The target is an HTH hxlR-type domain-containing protein from Streptomyces, and the sequence used here may cover just one domain of it.

Target sequence: MAVTTSTFDVFDRTCRSRSALENISGKWGALTLGALGDGPLRFNRLRRRVVGISEKMLTQTLRNLQRDGMVYRRASPANPPTVTYGLTPLGTEITTQVTAVLDVIARLTPDVLDARHHYDTRNCAGPGPT

The site is mostly helical. One side includes the target's L31, A35, R48 and R49 and the loop from V50 to G52. The other runs from L102 to D120, where nonpolar side chains lie among charged ones. The binder is a helical minibinder of 82 residues.

Starting binder sequence: SLTPAEERAERSLRAFRYARSKGEAAGWAFLIIRGVAKNPEKLRAFYRLLAAELPQVTDPEEREMIRQVMEALADEDARLSQ

Co-folded model of the target and the binder:
């Protein structure tokens, strides 16, 4: 009878490293980290920069990133309080790599979308009826 | 004819239109904005092209997405102009 032990492996669905990867690689996680790459932002400024994200989704994304130790939340003592989100040292290290990927994808986005268009046209996977 | 800045922005505009036609504009918006924001002239050209397009768009959800992109572009332009 073998005793199964888990190792930290991002390809293992049950591993905590896999959970952190999922928070970073999800639709909004990487974009939120990338938006914070130039410095801390208030919630509404961050929401405007991550175009298309709802308030609920950004709140959830920030909670997950805080739980993983990548983002901090700072509330000022002002009245009304000002809340700012920024990258921790861990978050900065990861965001350097995320930003490199985002920059490459941003540069290539027209080419990627052209390729998708050609694929969709050739495979007749076209849009539904209009 | 297009100005040189508008020519540089046109591929990004076509990409954004394609993404909108598939209902995927929100997923691509950040990347498209990030791509045009590397060059302030391209950013401003992209903004002007979107502003010219907005009156012709009738779908309310699509109009709102375009407005959000334009706001993000304006924020980026202001940040880069400091």

All structures and binding effects described here are computed rather than measured, however plausible they seem. Each trial mutates the current lead, the best binder so far, and is judged against it.

Does the D75E variant still hold onto the target as well as the starting design?

Prediction: Yes, about as well. Aspartate and the longer glutamate both form a salt bridge from binder helix 4 to the target's R48, so this pairing seems to tolerate either length. The starting design remains the current lead.

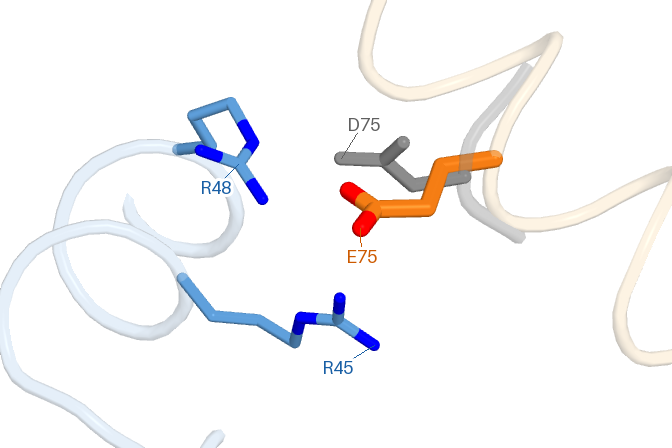
D75E near target R45 and R48, with the old side chain in gray, the new one in orange and target residues in blue. The close-ups each come from a single predicted structure, whose polar contacts are dashed; the text counts only contacts that most of the models share.

Does A15F make the binder–target association less stable?

Prediction: Yes, it becomes less stable. In binder helix 1, A15 rests against the target's P110 and L113, whereas phenylalanine cannot be placed reliably. A space that suits a methyl group may be too tight for a ring, and alanine stays.

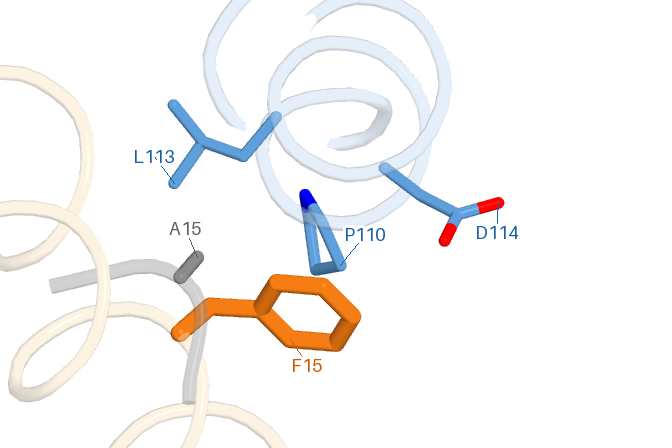
A15F with target P110, L113 and D114.

Does Q68E leave the target bound more firmly than the current lead does?

Prediction: No, about as firmly. Q68, in binder helix 4, hydrogen-bonds to the backbone of target G52, while glutamate only grazes target V51 and G52. That hydrogen bond appears to contribute little. The mutation is not kept.

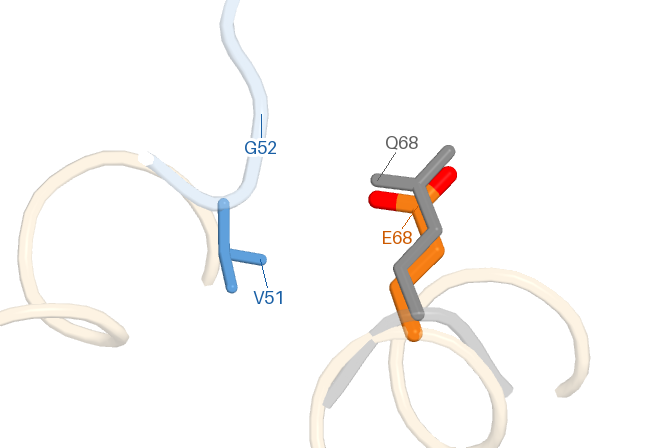
Q68E beside target V51 and G52.

Is E24G a gain, a loss or neutral for binding?

Prediction: A large loss. E24, in binder helix 2, forms a salt bridge with target R116, and with glycine the bound arrangement becomes uncertain. Glycine both removes the charge and tends to loosen helices, so either effect could be responsible. E24 is retained.

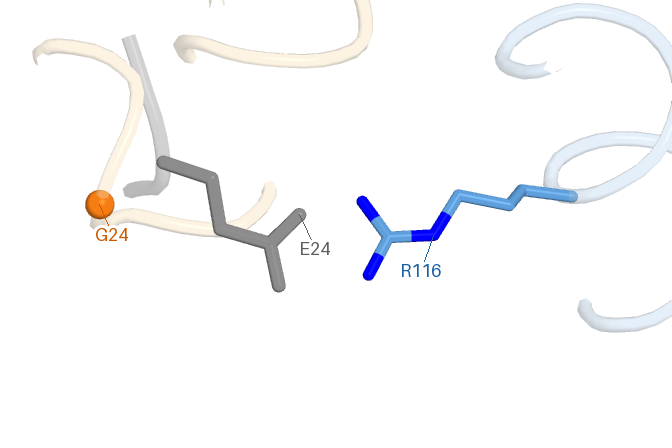
E24G with target R116.

If the Q56R variant were built, would it beat the current lead at binding the target?

Prediction: Probably not; they would be even. Neither residue at this position in binder helix 3 makes lasting contact with the target. Elsewhere, binder R11 and K22 gain packing against target D111 and D120, respectively, without evident benefit. The current lead stands.

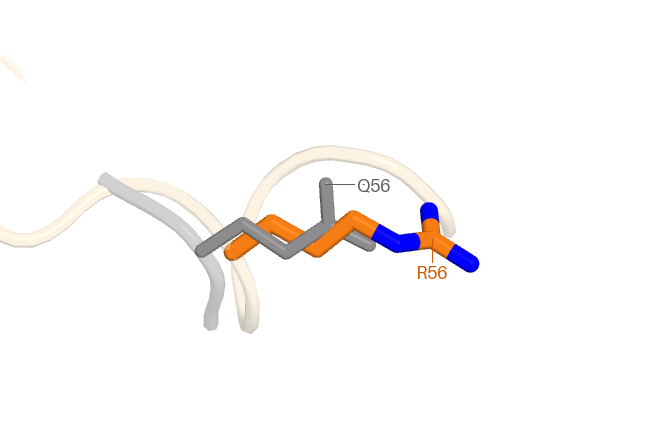
Q56R, with no target residue near enough to show.

Is binding to the target lower or higher after G27D?

Prediction: Higher. G27, in binder helix 2, hardly reaches the target's K27, but aspartate forms a salt bridge with it. Giving that lysine a partner plausibly outweighs the packing lost between binder Y18 and target L113, and replacing glycine may also steady the helix. G27D joins the current lead.

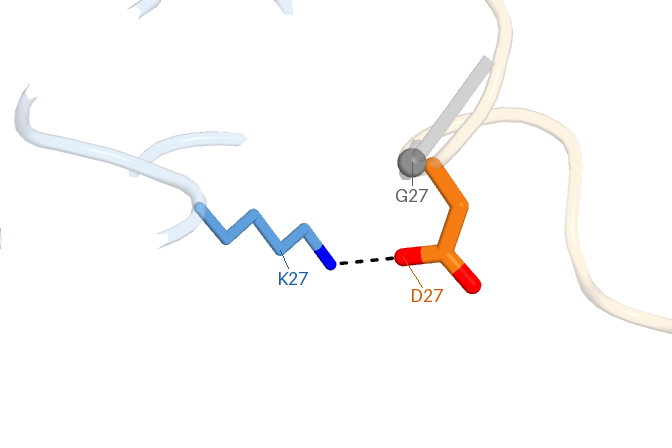
G27D beside target K27.

Does the W28V variant still grip the target as well as before?

Prediction: No, it holds on less well. From helix 2, the binder's W28 spreads across target T109, V112, L113 and R116. Valine reaches only L113, which suggests that this patch needs the breadth of the indole ring. Tryptophan stays.

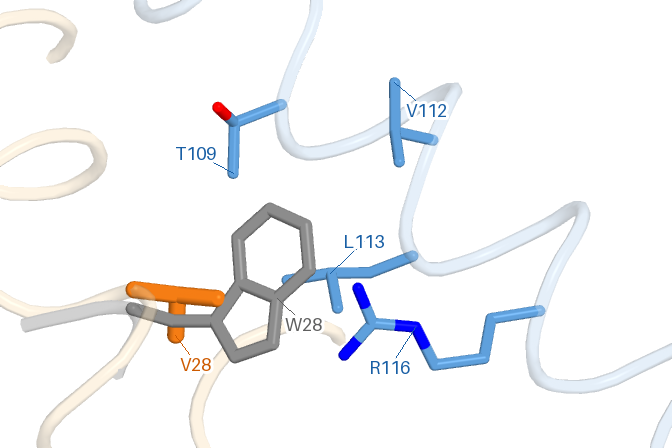
W28V with target T109, V112, L113 and R116.

Do Y18W, F30K and E76M together make the association less stable?

Prediction: Yes, far less stable. In the current lead, Y18 in helix 1 lies against target R116 and H117 and hydrogen-bonds to D120. Binder F30 in helix 2 touches target L31, and binder E76 in helix 4 forms a salt bridge with target R49. None of the replacements can be positioned with confidence. A lysine facing nonpolar surface near an arginine is a reasonable suspect, but the trial cannot assign blame. All three are discarded.

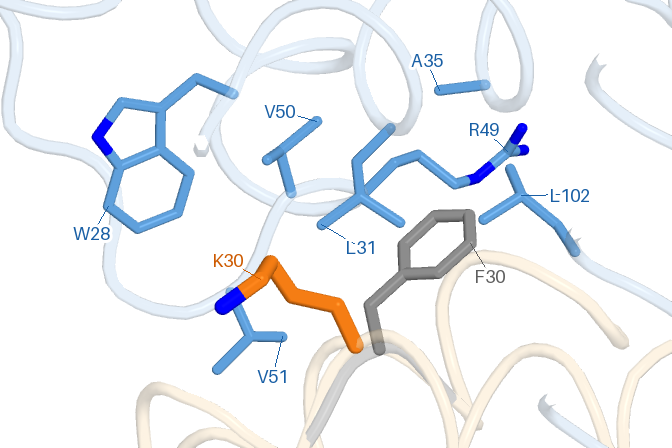
F30K among target W28, L31, A35, R49, V50, V51 and L102.

Would F30M leave the target more firmly bound than it is with the current lead?

Prediction: No, about as firmly. Methionine keeps phenylalanine's contact with target L31 and extends to R49, V50 and V51, while binder I33 also meets target V51. However, binder E76 loses its salt bridge to target R49. The changes may offset each other, and F30M is not adopted.

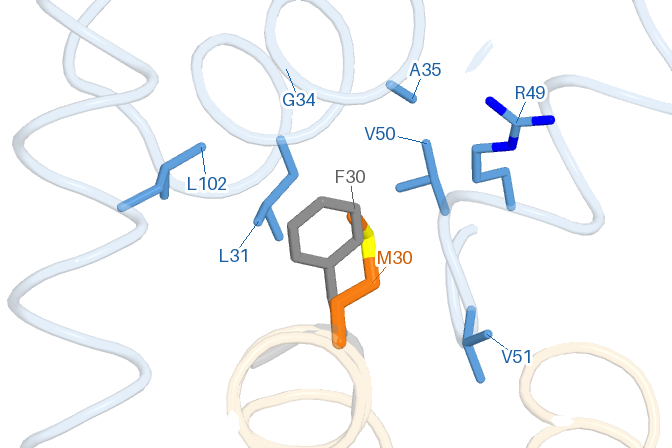
F30M with nearby target residues, including L31, R49, V50 and V51.

Should F30L be labelled a gain, a loss or neutral for binding?

Prediction: A loss. Leucine touches target V50 as well as L31, and binder I33 meets target V51. Yet binder A29 leaves V51, and binder E71 and E76 lose their salt bridges to target R48 and R49. The shorter, branched leucine may seat the binder less well than a flat ring or flexible methionine does. It is not kept.

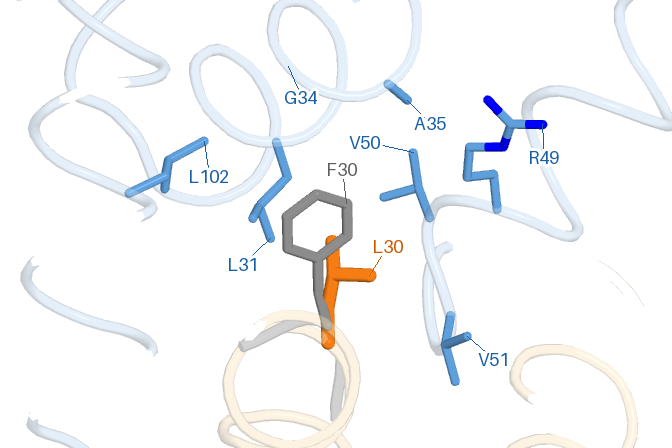
F30L with nearby target residues, including L31, R49, V50 and V51.

Assuming the E71Q variant were made, would it bind better than the current lead?

Prediction: Probably not; the two would be level. Glutamine preserves the packing of this helix 4 position against target R48 but gives up the salt bridge. The charge seems dispensable, perhaps because binder D75 also pairs with R48. E71 remains.

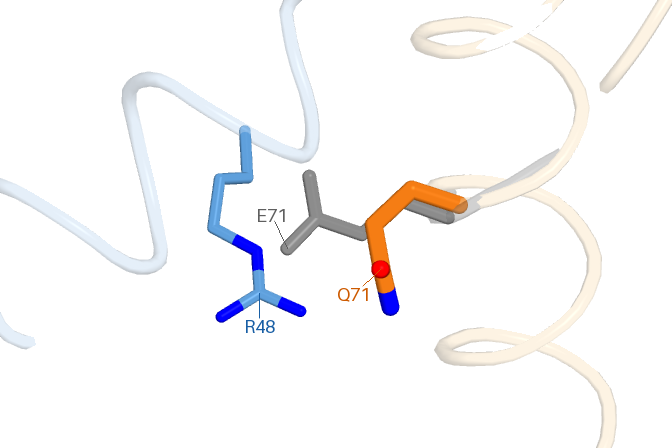
E71Q beside target R48.

Is binding lower or higher after F30Y?

Prediction: Higher. Both rings rest on target L31, so the contacts do not explain the gain. Tyrosine preserves the aromatic shape and adds a hydroxyl that might suit the polar edge of this patch, although no new hydrogen bond appears. F30Y is carried forward.

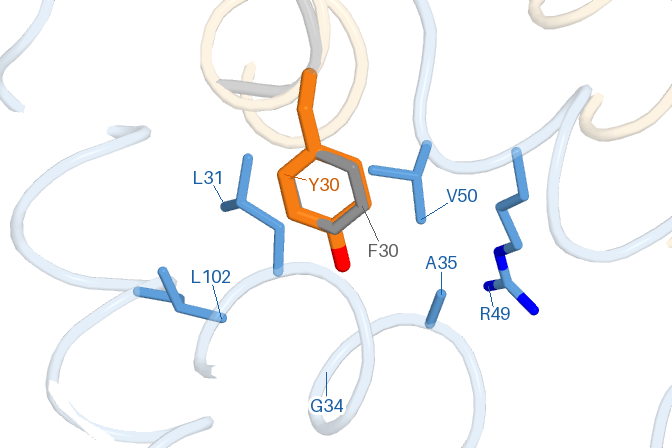
F30Y among target L31, G34, A35, R49, V50 and L102.

Does the R14W variant hold onto the target as well as the current lead?

Prediction: Yes, and even better. R14, in binder helix 1, has no stable partner on the target, whereas tryptophan lies across target L113, D114 and H117. Its neighbours adjust: binder Y18 trades target R116 for L113, binder A15 leaves L113, and binder R11 loses its salt bridge to target D114. The surface covered by the large ring probably more than repays those losses. R14W enters the current lead.

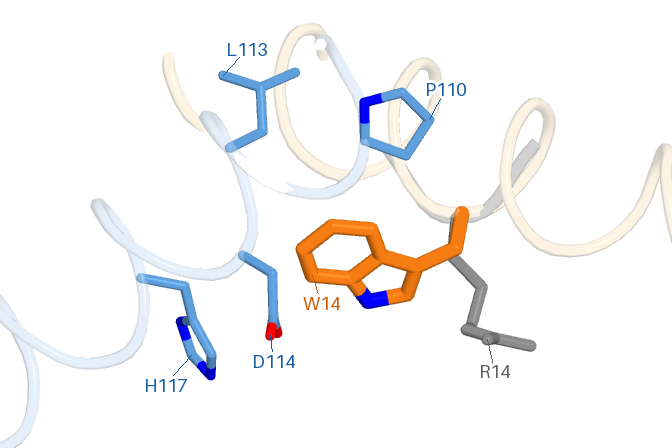
R14W with target P110, L113, D114 and H117.

Does R34L destabilize the association?

Prediction: No, stability is about the same. R34, in binder helix 2, leans on target L102 and A106 and forms a salt bridge with D103, while leucine merely brushes L102 and A106. Binder E71 also loses its packing against target R48. New contacts from binder Y30 to target A35 and V50 may compensate. The current lead is unchanged.

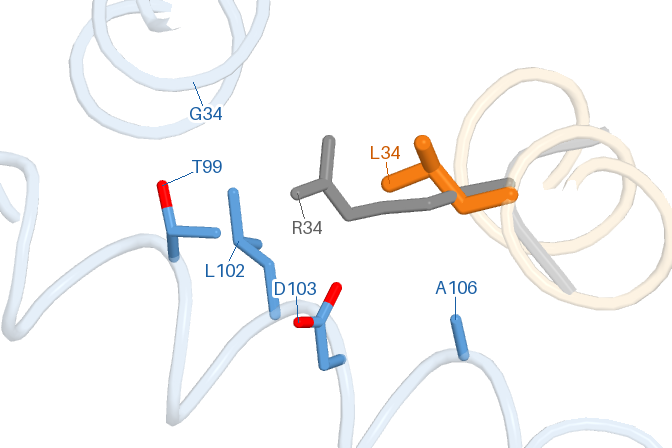
R34L with nearby target residues, including L102, D103 and A106.

Is the target bound more firmly with E10L than with the current lead?

Prediction: No, far less firmly. E10, in binder helix 1, makes no persistent contact with the target, and the leucine's placement is uncertain, so the contacts offer no explanation. Glutamate might support the binder's own fold or charge balance. It stays.

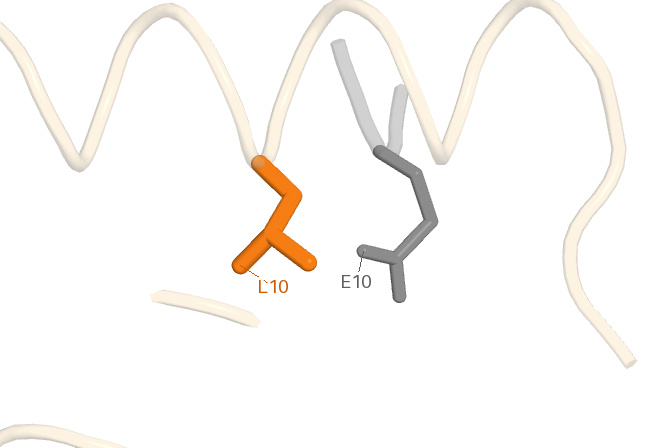
E10L, with no target residue close enough to appear.

Does the binder mutation L31V count as a gain, a loss or neutral for binding?

Prediction: A loss. Leucine in binder helix 2 sits against target I105 and A106. Valine keeps both and adds T109, while binder Y30 gains a hydrogen bond to the backbone of target A35. These contacts do not account for the decline, but valine's shorter reach and weaker preference for helices could. Leucine is retained.

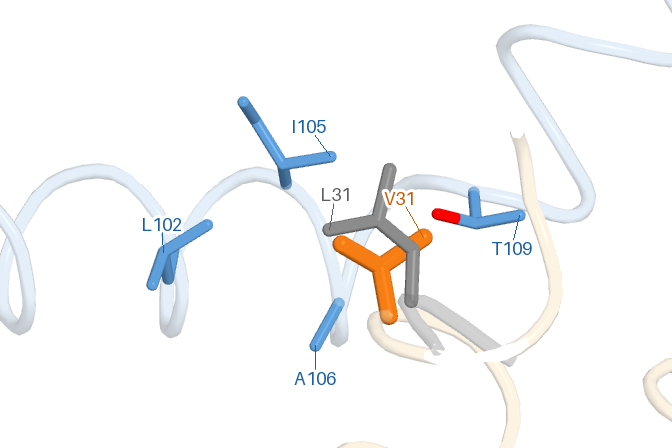
L31V with target L102, I105, A106 and T109.

If a variant with R8Q, R34L and D75E were built, would it beat the current lead at binding?

Prediction: Most likely, yes. Position 8, in binder helix 1, has no regular target contact before or after. L34 gives up arginine's packing and its salt bridge to target D103, only skimming target L31 and A106, while E75 preserves the bridge to target R48. Binder Y30 gains target A35 and V50, the binder's L31 meets the target's L31, and binder E71 stops packing against target R48.

R34L and D75E were each neutral alone, the latter in the starting design, and R8Q has no separate trial. The gain could come from R8Q or from the combination. All three join the current lead.

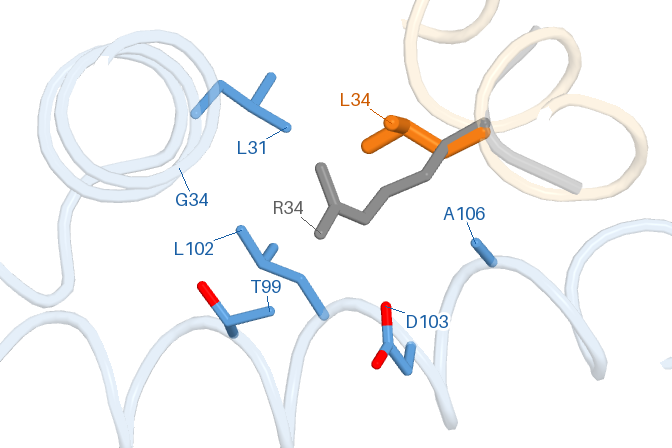
R34L with nearby target residues, including L31, L102, D103 and A106.

Is binding to the target lower or higher after Y30L?

Prediction: Much lower. Binder Y30 spans target L31, A35, R49 and V50, and leucine keeps only L31 and V50. Binder A29 leaves target V51, the two chains' L31 residues separate, and binder R11 loses its hydrogen bond to the backbone of target P110. As with F30L, leucine seems to disturb the fit well beyond its own position. Tyrosine stays.

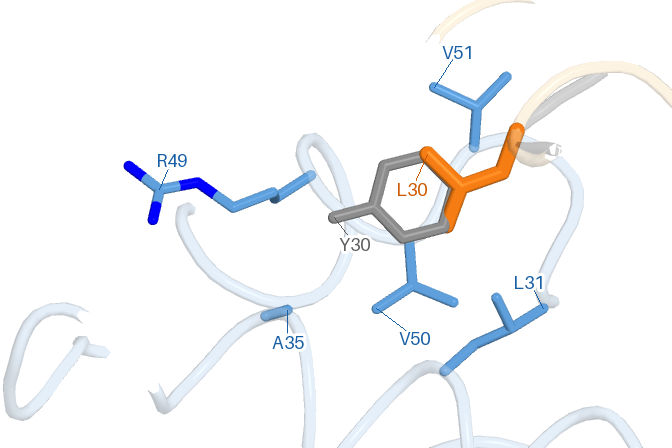
Y30L with target L31, A35, R49, V50 and V51.

Which design comes out best overall?

Prediction: The one carrying R8Q, R14W, G27D, F30Y, R34L and D75E. It is expected to bind far better than the starting design, and its interface is modelled with confidence.

Final binder sequence: SLTPAEEQAERSLWAFRYARSKGEAADWAYLIILGVAKNPEKLRAFYRLLAAELPQVTDPEEREMIRQVMEALAEEDARLSQ

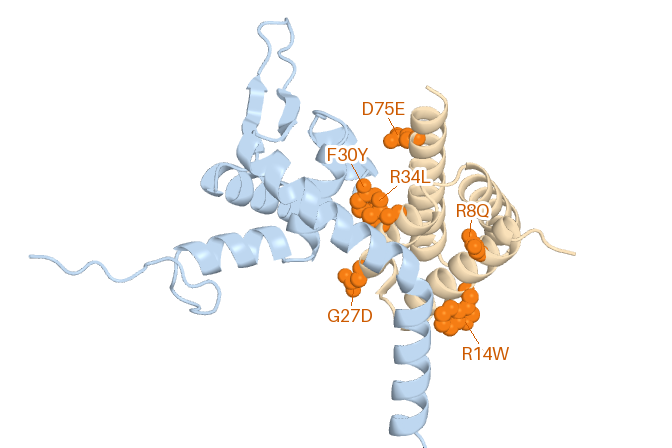
The whole final complex, with the target in pale blue, the binder in pale orange and side chains that differ from the start as orange spheres.

What does this target want from a binder?

The predictions favor large side chains on binder helix 2: tryptophan at 28 against target T109, L113 and R116, leucine at 31 against target L31 and I105, and tyrosine at 30 across target L31, A35, R49 and V50. At position 30, phenylalanine and methionine come next and are about equal. Helix 1 extends the interface with W14 and Y18 around target L113, and with a small residue at 15 beside target P110.

They also favor acidic residues at binder positions 24 and 27, facing target R116 and K27. Other polar contacts look more forgiving: either acid serves at binder position 75, and the salt bridges from binder R34 and E71 or the hydrogen bond from Q68 can each go at little predicted cost.

The changes to avoid in the binder, according to these predictions, are a bulky ring at 15, glycine at 24, valine at 28 or 31, leucine at 30, and the combination of Y18W, F30K and E76M. Leucine at 10 is also disfavored, even though the glutamate it replaces has no lasting contact with the target.